# A minibinder against a Rhodobacterales gamma-glutamylcyclotransferase

The target is a glutathione-specific gamma-glutamylcyclotransferase from Rhodobacterales: MTHHFFGYGSLVNRATHSYPNARPATLRGWRRAWVHTPDLTRSFLSVIPDPTCTIMGLVAEVPGGDWSALDLREQGYTRSPDHAMVGDHPHPIQVYAVPGGNPPSDHAPILLSYLDAVIQGFLIEYGHQGTSHFFSTTTGWNAPILDDRAAPQYPRAQRLSDAELAVVDAGLRTARG

The starting design is a 72-residue minibinder: SKLYKSAHGPVSEESIQRILNKLEELEDEDTTEEERSIVKVTKKAFEKGEVSEEELNALQELHAKFMIRFWH

Computed backbone of the complex, before any changes:
């Protein structure tokens, strides 16, 4: 029985949560994607099946095995069992995804303060190679960008150094073409 | 079904109802009086079939604010 889930977005930044026993991990057979739903006016991160892709993230513990609390917080997501590699050892996990995938929408921008927090997490955990891998294994970069850095809307927005901001900005330029 | 105008494109009655249901789940400790007023005013307008674009835009912004708390 698994008490762990695989985080691939803001959970990679340990400053955004307090889930115990978080460890760097990779998940084979999935690709990260910006998606939207009909009711929400922002794009958010999900994963879609892709047998050719491996994504980086963190495995974190579900406190007390309380999946109902986590499922409530992840409304719209469905969890699926899989195994993530922690070092060279496969570890049973659940991964949250929005089934069916939703194409990018001009009406649902990516929130820059959220992306900043995600990239800072990848930079800390995996360095520049990890941030490059994040951008190259994520789809949906044609979504509009909402630059809210002056007044961050993401509740766990992080303060980034000029060097960290440059990583985000350079990665966006490369990913958007 | 009727479509309502918003800055984010047309919005169905079913979408507005889902958003209202979700926002009514929020605890008073998680919202401001102004935010609770947005939900209350927009719900009343929706029951009359009279939601303005301004009201719908405010509702959608509040919904986005709530939903981004739990992003993966």
């Amino acid at each position: 029985m698994t008490h762990h889930f695989f985080g691939y977005g803001s959970l990679v930044n340990r400053a955004t949560h307090s889930y115990p026993n978080a460890r760097p991990a990779t998940l084979r057979g999935w690709r990260r994607a910006w998606v939207h739903t009909p009711d929400l006016t922002r794009s958010f991160l999900s994963v879609i099946p892709d047998p050719t892709c491996t994504i980086m993230g963190l495995v974190a513990e579900v406190p007390g095995g309380d999946w109902s609390a986590l499922d409530l917080r992840e409304q719209g997501y469905t969890r699926s069992p899989d195994h993530a590699m922690v070092g060279d050892h496969p570890h049973p996990i659940q991964v949250y995804a929005v089934p069916g995938g939703n194409p990018p929408s001009d009406h649902a921008p990516i929130l820059l303060s959220y992306l900043d927090a995600v990239i800072q997490g990848f930079l800390i955990e995996y360095g520049h190679q990890g941030t490059s891998h994040f951008f190259s294994t994520t789809t949906g970069w044609n979504a509009p960008i909402l630059d809210d850095r002056a007044a961050p809307q993401y509740p766990r927005a992080q303060r980034l150094s000029d060097a960290e901001l440059a990583v985000v900005d350079a990665g966006l330029r490369t990913a958007r073409g | 079904s009727k479509l309502y105008k918003s800055a984010h494109g047309p919005v169905s009655e079913e979408s507005i109802q889902r958003i209202l249901n979700k926002l009514e789940e929020l605890e008073d400790e998680d919202t401001t009086e102004e935010e609770r007023s947005i939900v209350k005013v927009t719900k009343k307008a929706f029951e009359k079939g009279e939601v303005s674009e301004e009201e719908l835009n405010a509702l959608q912004e509040l919904h986005a604010k709530f939903m981004i708390r739990f992003w993966h």

Much of the site is made of loops. The binder's first and third helices meet the target's loop from Asp39 to Arg42, and the end of the third helix lies against the target's Pro155 and Arg156. Beyond it, the binder's Trp71 and His72 reach into a pocket lined by target residues Tyr8, Ser10, Phe44, Tyr77 and Tyr114. All structures and effects of sequence changes here are computed, not measured.

## The helices and the loop near target His107

For the R18P+E61N+I68Q variant, we'd expect binding to be far weaker than the starting design's. The binder's Arg18 and Glu61 originally form salt bridges with the target's Asp39 and Arg42, respectively, while Ile68 rests on the target's Gln153 and Pro155. The variant cannot be placed reliably, so its contacts are unknown. Lost charge pairing, a proline in the first helix and a polar replacement for isoleucine could all contribute.

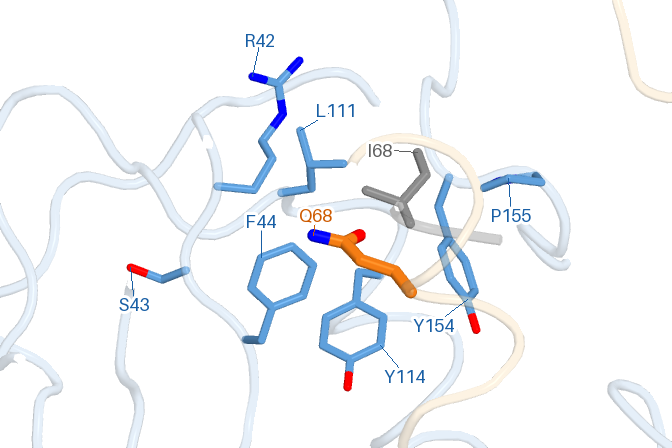
I68Q near target Arg42, Leu111 and Pro155, with the old side chain gray, the new one orange and target residues blue. Dashes in these pictures mark polar contacts in a single prediction; the text follows the consensus of the predictions, so the two can differ.

Honestly, L56N+A64D looks like a large step backward in the prediction. Both positions are on the third helix, where Leu56 has no persistent target contact and Ala64 sits against the target's Arg42. Aspartate seems a natural partner for arginine, but no dependable binding mode emerges. Either substitution could be responsible, since asparagine at 56 might unsettle the binder's own fold.

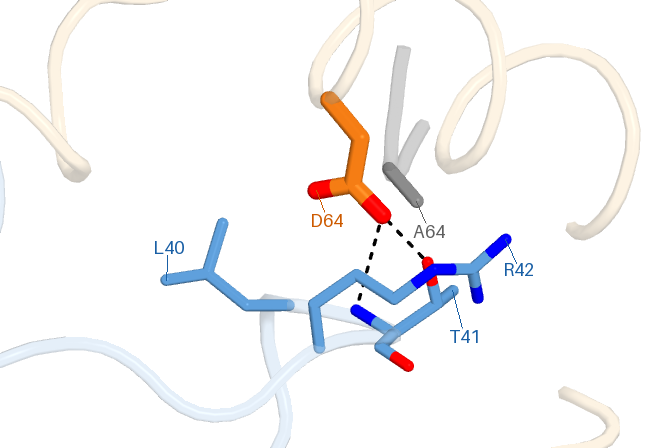
A64D beside target Leu40, Thr41 and Arg42.

The likely effect of G9L is that binding gets weaker in the modelled complex. The binder's Gly9, in a loop, only grazes the target's His107, whereas leucine packs against it. That added contact doesn't explain the loss; perhaps the loop needs glycine's backbone freedom.

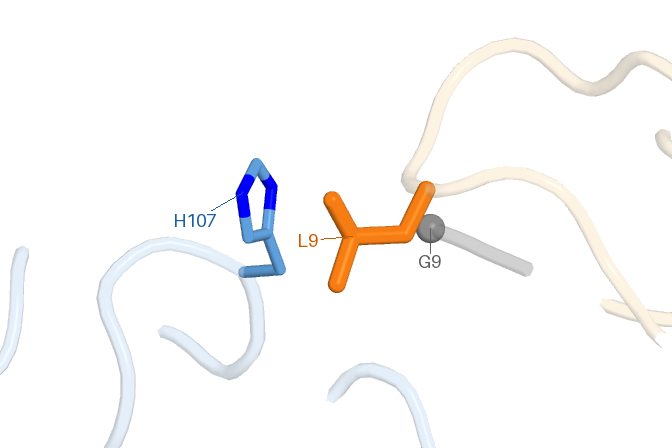
G9L next to target His107.

## The third helix and the aromatic tail

Predicted affinity for Q60M+E61Q+F70Y goes down sharply. In the starting design, these third-helix residues meet the target's Thr41, Arg42 and Arg73, respectively. Glutamine at 61 cannot keep the salt bridge, but with the variant's placement uncertain, we can't separate that from losing the amide at 60 or adding a hydroxyl at 70.

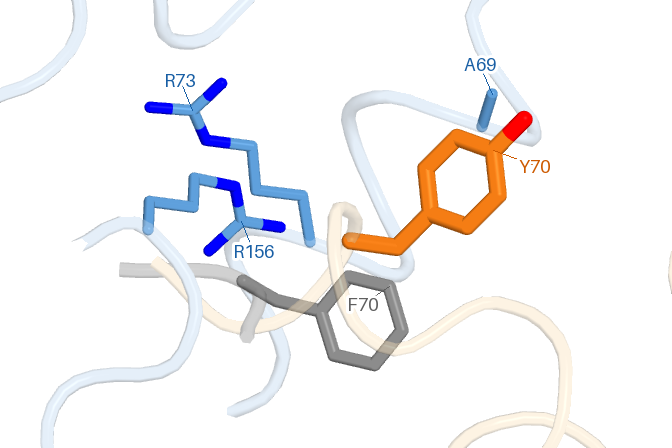
F70Y with target Ala69, Arg73 and Arg156.

For A64E+W71K, we'd expect much weaker binding than the starting design's. The binder's Trp71 lies among the target's Leu40, Arg42, Phe44, Leu111 and Tyr114. Lysine would bring a charge into that largely hydrophobic patch, and glutamate needs more room than Ala64. Both are plausible costs, though there is no trustworthy complex to check them against.

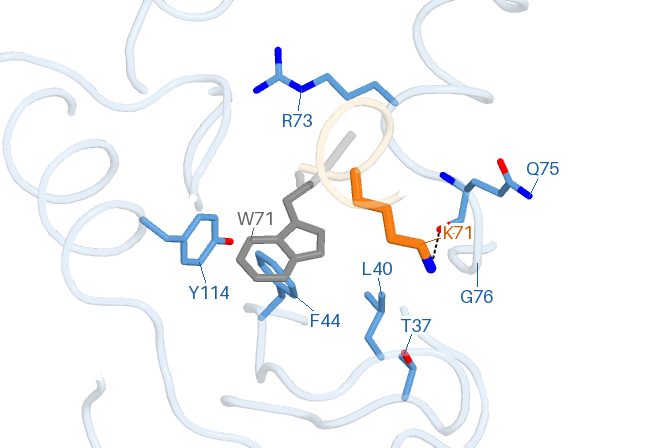
W71K among target residues including Leu40, Phe44 and Tyr114.

A64M+M67L looks like a major setback for predicted binding, and its position on the target is unresolved. The binder's Ala64 and Met67 originally touch the target's Arg42 and Leu40, respectively. Both replacements are hydrophobic, so shape may be the trouble: methionine could crowd the loop, or branched leucine could fit Leu40 poorly.

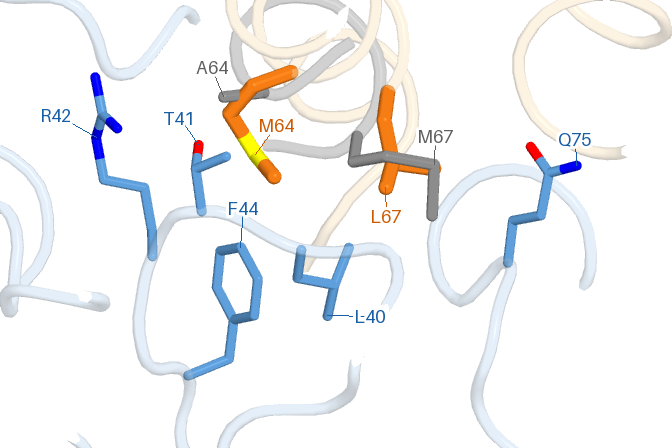
A64M+M67L facing target Leu40, Thr41, Arg42 and Phe44.

The computed effect of I19K+W71F is that binding gets stronger. On the first helix, Lys19 keeps isoleucine's contact with the target's Asp39 and adds a hydrogen bond to its backbone. The binder's Phe71 stays against the target's Leu40 and Phe44 and now meets Thr37, Gly76 and Tyr77, while its backbone hydrogen bond moves from the target's Ser10 to Arg156.

Elsewhere, the binder's Phe70 picks up the target's Leu72, while its Arg18 and His63 lose packing against the target's Asp39 and Leu40, respectively. A positive charge near Asp39 and a smaller ring in the pocket could each help. Both substitutions carry forward in the best design so far.

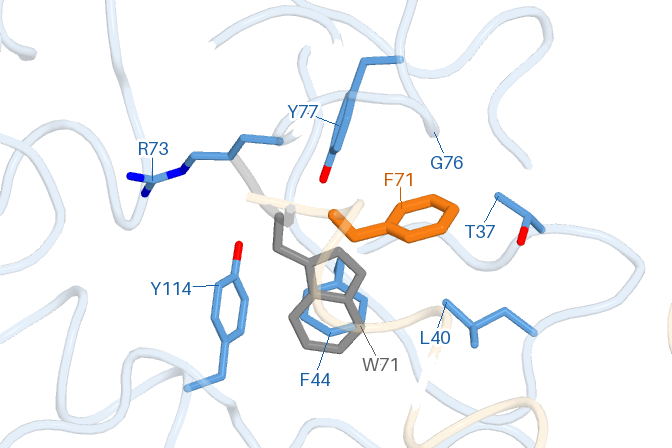
W71F surrounded by target residues including Thr37, Leu40, Phe44 and Tyr77.

Predicted affinity for Q60D+E61S falls far below that of the best design so far. Shortening these side chains puts Gln60's packing on the target's Thr41 at risk and removes Glu61's charge partner for the target's Arg42. No convincing complex results, so the share of each is unclear.

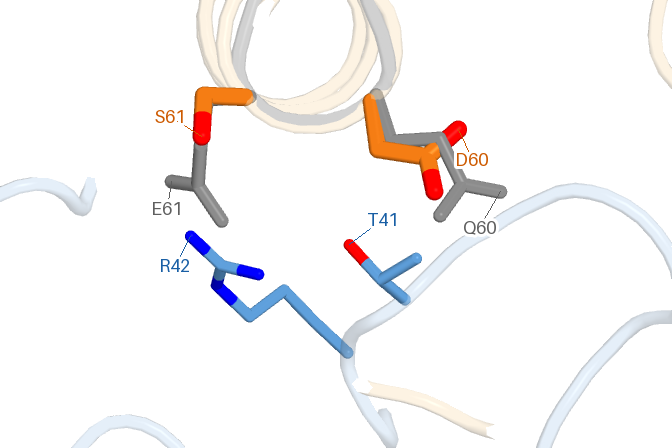
Q60D+E61S near target Thr41 and Arg42, with the variant overlaid on the earlier design's pose.

For K22T+F71M+H72N, we'd expect binding on par with the best design so far, which stays unchanged. On the first helix, Thr22 loses lysine's hydrogen bond to the target's Gln75. Met71 still offers a hydrophobic surface to the target's Phe44 and Tyr114. Asn72, like histidine, contacts the target's Tyr8 and Tyr77 and hydrogen-bonds to Glu74, and it also bonds to the backbone of the target's Gly9. The pocket seems to accept nonaromatic residues, although gains and losses may be cancelling.

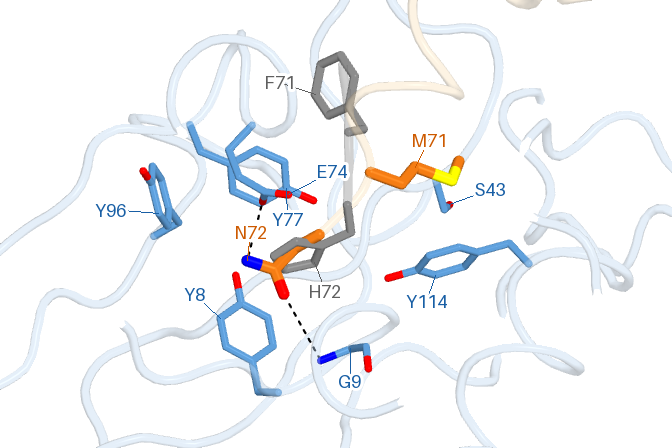
F71M+H72N with target residues including Tyr8, Gly9, Glu74, Tyr77 and Tyr114.

## The periphery and the face toward target Asp39 to Arg42

E50T looks like an improvement in predicted binding, and it is carried forward. Neither glutamate nor threonine at this binder loop position makes lasting contact with the target, so the contacts don't explain the gain.

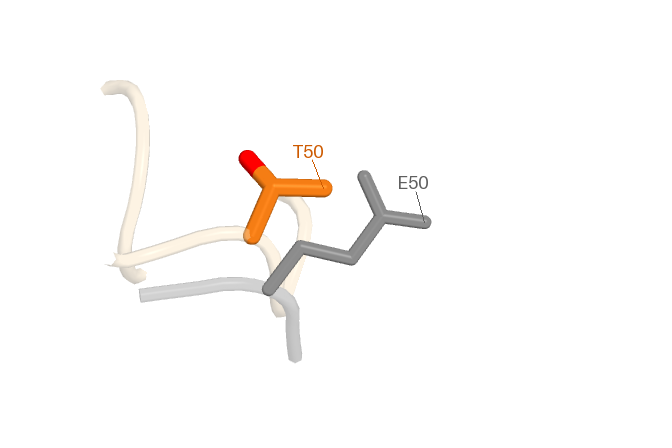
E50T, with no target residue close enough to draw.

The expected effect of H63Y+A64D+R69K is that binding gets neither stronger nor weaker, and the variant is not kept. On the third helix, His63 touches the target's Asp39, and tyrosine extends that contact to Leu40. Asp64 hydrogen-bonds to the side chain and backbone of the target's Thr41 and forms a salt bridge with Arg42. Lys69 preserves arginine's contacts with the target's Pro155 and Arg156. Losses may offset the gains: the binder's Glu61 gives up its salt bridge, and its Lys19 no longer bonds to the backbone of the target's Asp39.

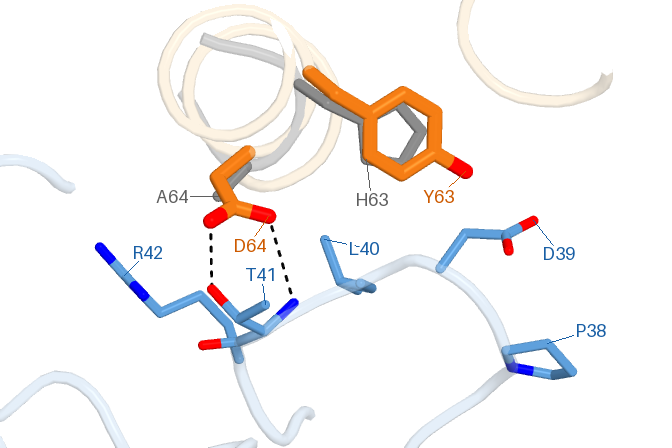
H63Y+A64D along the target loop from Pro38 to Arg42.

Predicted affinity for K22R+A64D goes down steeply. Asp64 makes the same bonds to the target's Thr41 and Arg42, but Arg22 trades lysine's hydrogen bond with the target's Gln75 for a salt bridge with Asp39. The binder's Lys19 again loses its hydrogen bond. Letting go of Gln75 is probably not the whole story, since the Thr22 variant does so without a net loss. Arginine may crowd the target's Asp39, or Asp64 may fare poorly without Tyr63.

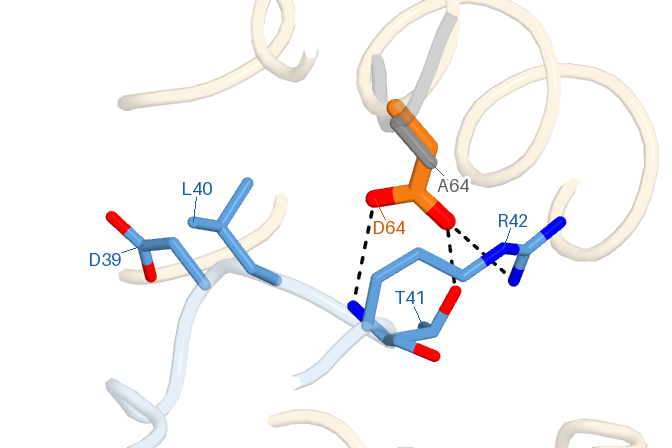
A64D with target Asp39, Leu40, Thr41 and Arg42.

For E27M+H63Y+A64D, we'd expect stronger binding than with the best design so far, and all three substitutions carry forward. Tyr63 again spans the target's Asp39 and Leu40. Where alanine simply touches the target's Arg42, Asp64 pairs with its charge, bonds to Thr41 and packs along Leu40 through Arg42. The binder's Gln60 gains a hydrogen bond to the backbone of the target's Asp39, while the binder's Glu61 salt bridge and hydrogen bonds from His8 and Lys19 drop out.

Loop position 27 stays clear of the target before and after. The interface closely resembles that of H63Y+A64D+R69K, so the contacts leave open whether Met27 or the retained Arg69 makes the difference.

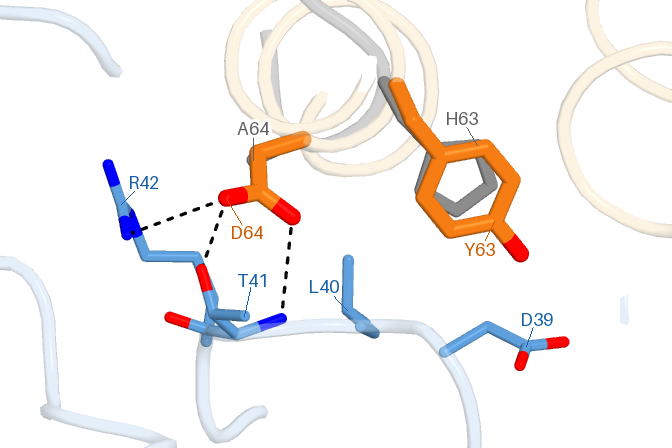
H63Y+A64D against target Asp39, Leu40, Thr41 and Arg42.

## The terminal pocket and the surroundings of target Asp39

Honestly, Y63W+H72R looks like a big step backward for predicted binding. Trp63 hydrogen-bonds to the backbone of the target's Asp39 but loses tyrosine's packing there and on Leu40. Arg72 keeps its backbone bonds to the target's Ser10 and reaches the target's Leu70, yet gives up histidine's contacts with the target's Tyr8, Leu11 and Glu74. Either larger side chain may be a poor fit.

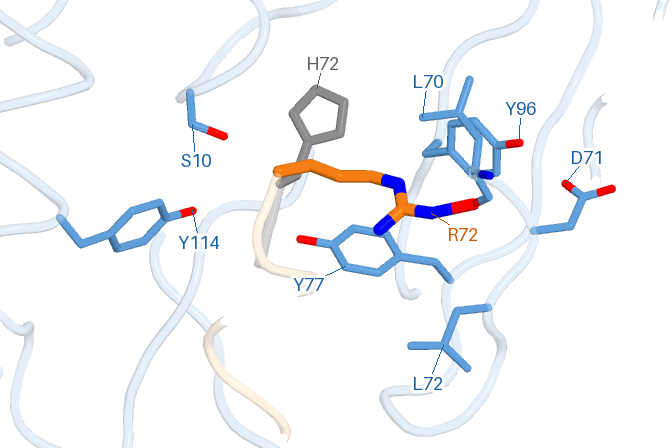
H72R near target residues including Ser10, Leu70, Tyr77 and Tyr96.

The predicted effect of R18Y+Y63K is that binding gets much weaker. Tyr18 merely leans on the target's Asp39, where arginine forms a salt bridge. Lys63 supplies a new bridge to Asp39 but leaves the target's Leu40, and the binder's Ser15 loses its hydrogen bond to that aspartate. Swapping the positions of charge and ring apparently fails to reproduce the fit.

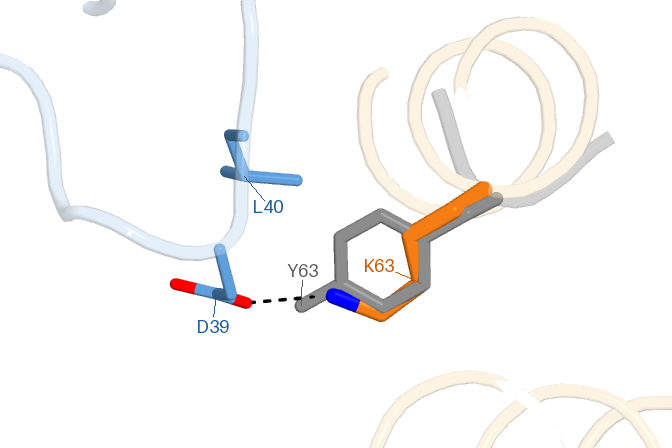
Y63K beside target Asp39 and Leu40.

## The whole interface

The best design overall carries I19K+E27M+E50T+H63Y+A64D+W71F, has a confidently modelled interface and is predicted to bind far better than the start: SKLYKSAHGPVSEESIQRKLNKLEELMDEDTTEEERSIVKVTKKAFEKGTVSEEELNALQELYDKFMIRFFH

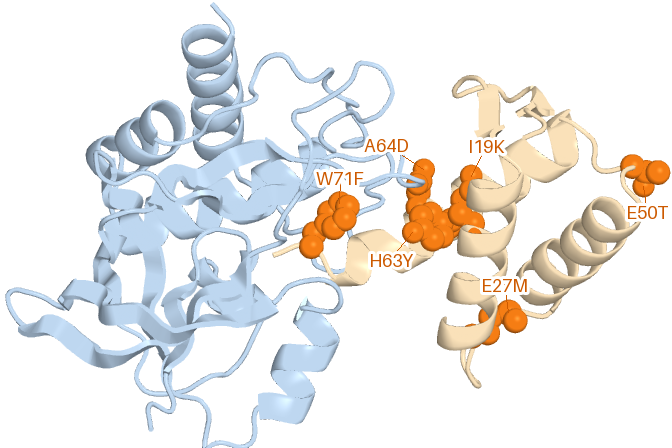
The final complex, with the target pale blue, the binder pale orange and side chains that differ from the start as orange spheres.

Around the target's Asp39, the predictions favor polar and basic partners on the first helix: Ser15, Arg18 and Lys19, with Lys22 reaching the target's Gln75. On the third helix, they favor Tyr63 and Met67 over the target's Leu40, a short acid at 64 for its Thr41 and Arg42, and Ile68 and Arg69 against its Pro155. Asp64 fares well only in variants that also have Tyr63. In the pocket, they favor a hydrophobic side chain at binder position 71 and a compact hydrogen-bonding one at 72: phenylalanine and histidine, with methionine and asparagine apparently tolerated.

The predictions disfavor leucine at binder position 9, along with variants that replace Arg18, alter Gln60 and Glu61 together, put tryptophan or lysine at 63, place a long side chain at 64, or introduce Arg22, Lys71 or Arg72. Apart from G9L, these warnings come from combined substitutions, so each is tentative for any single residue.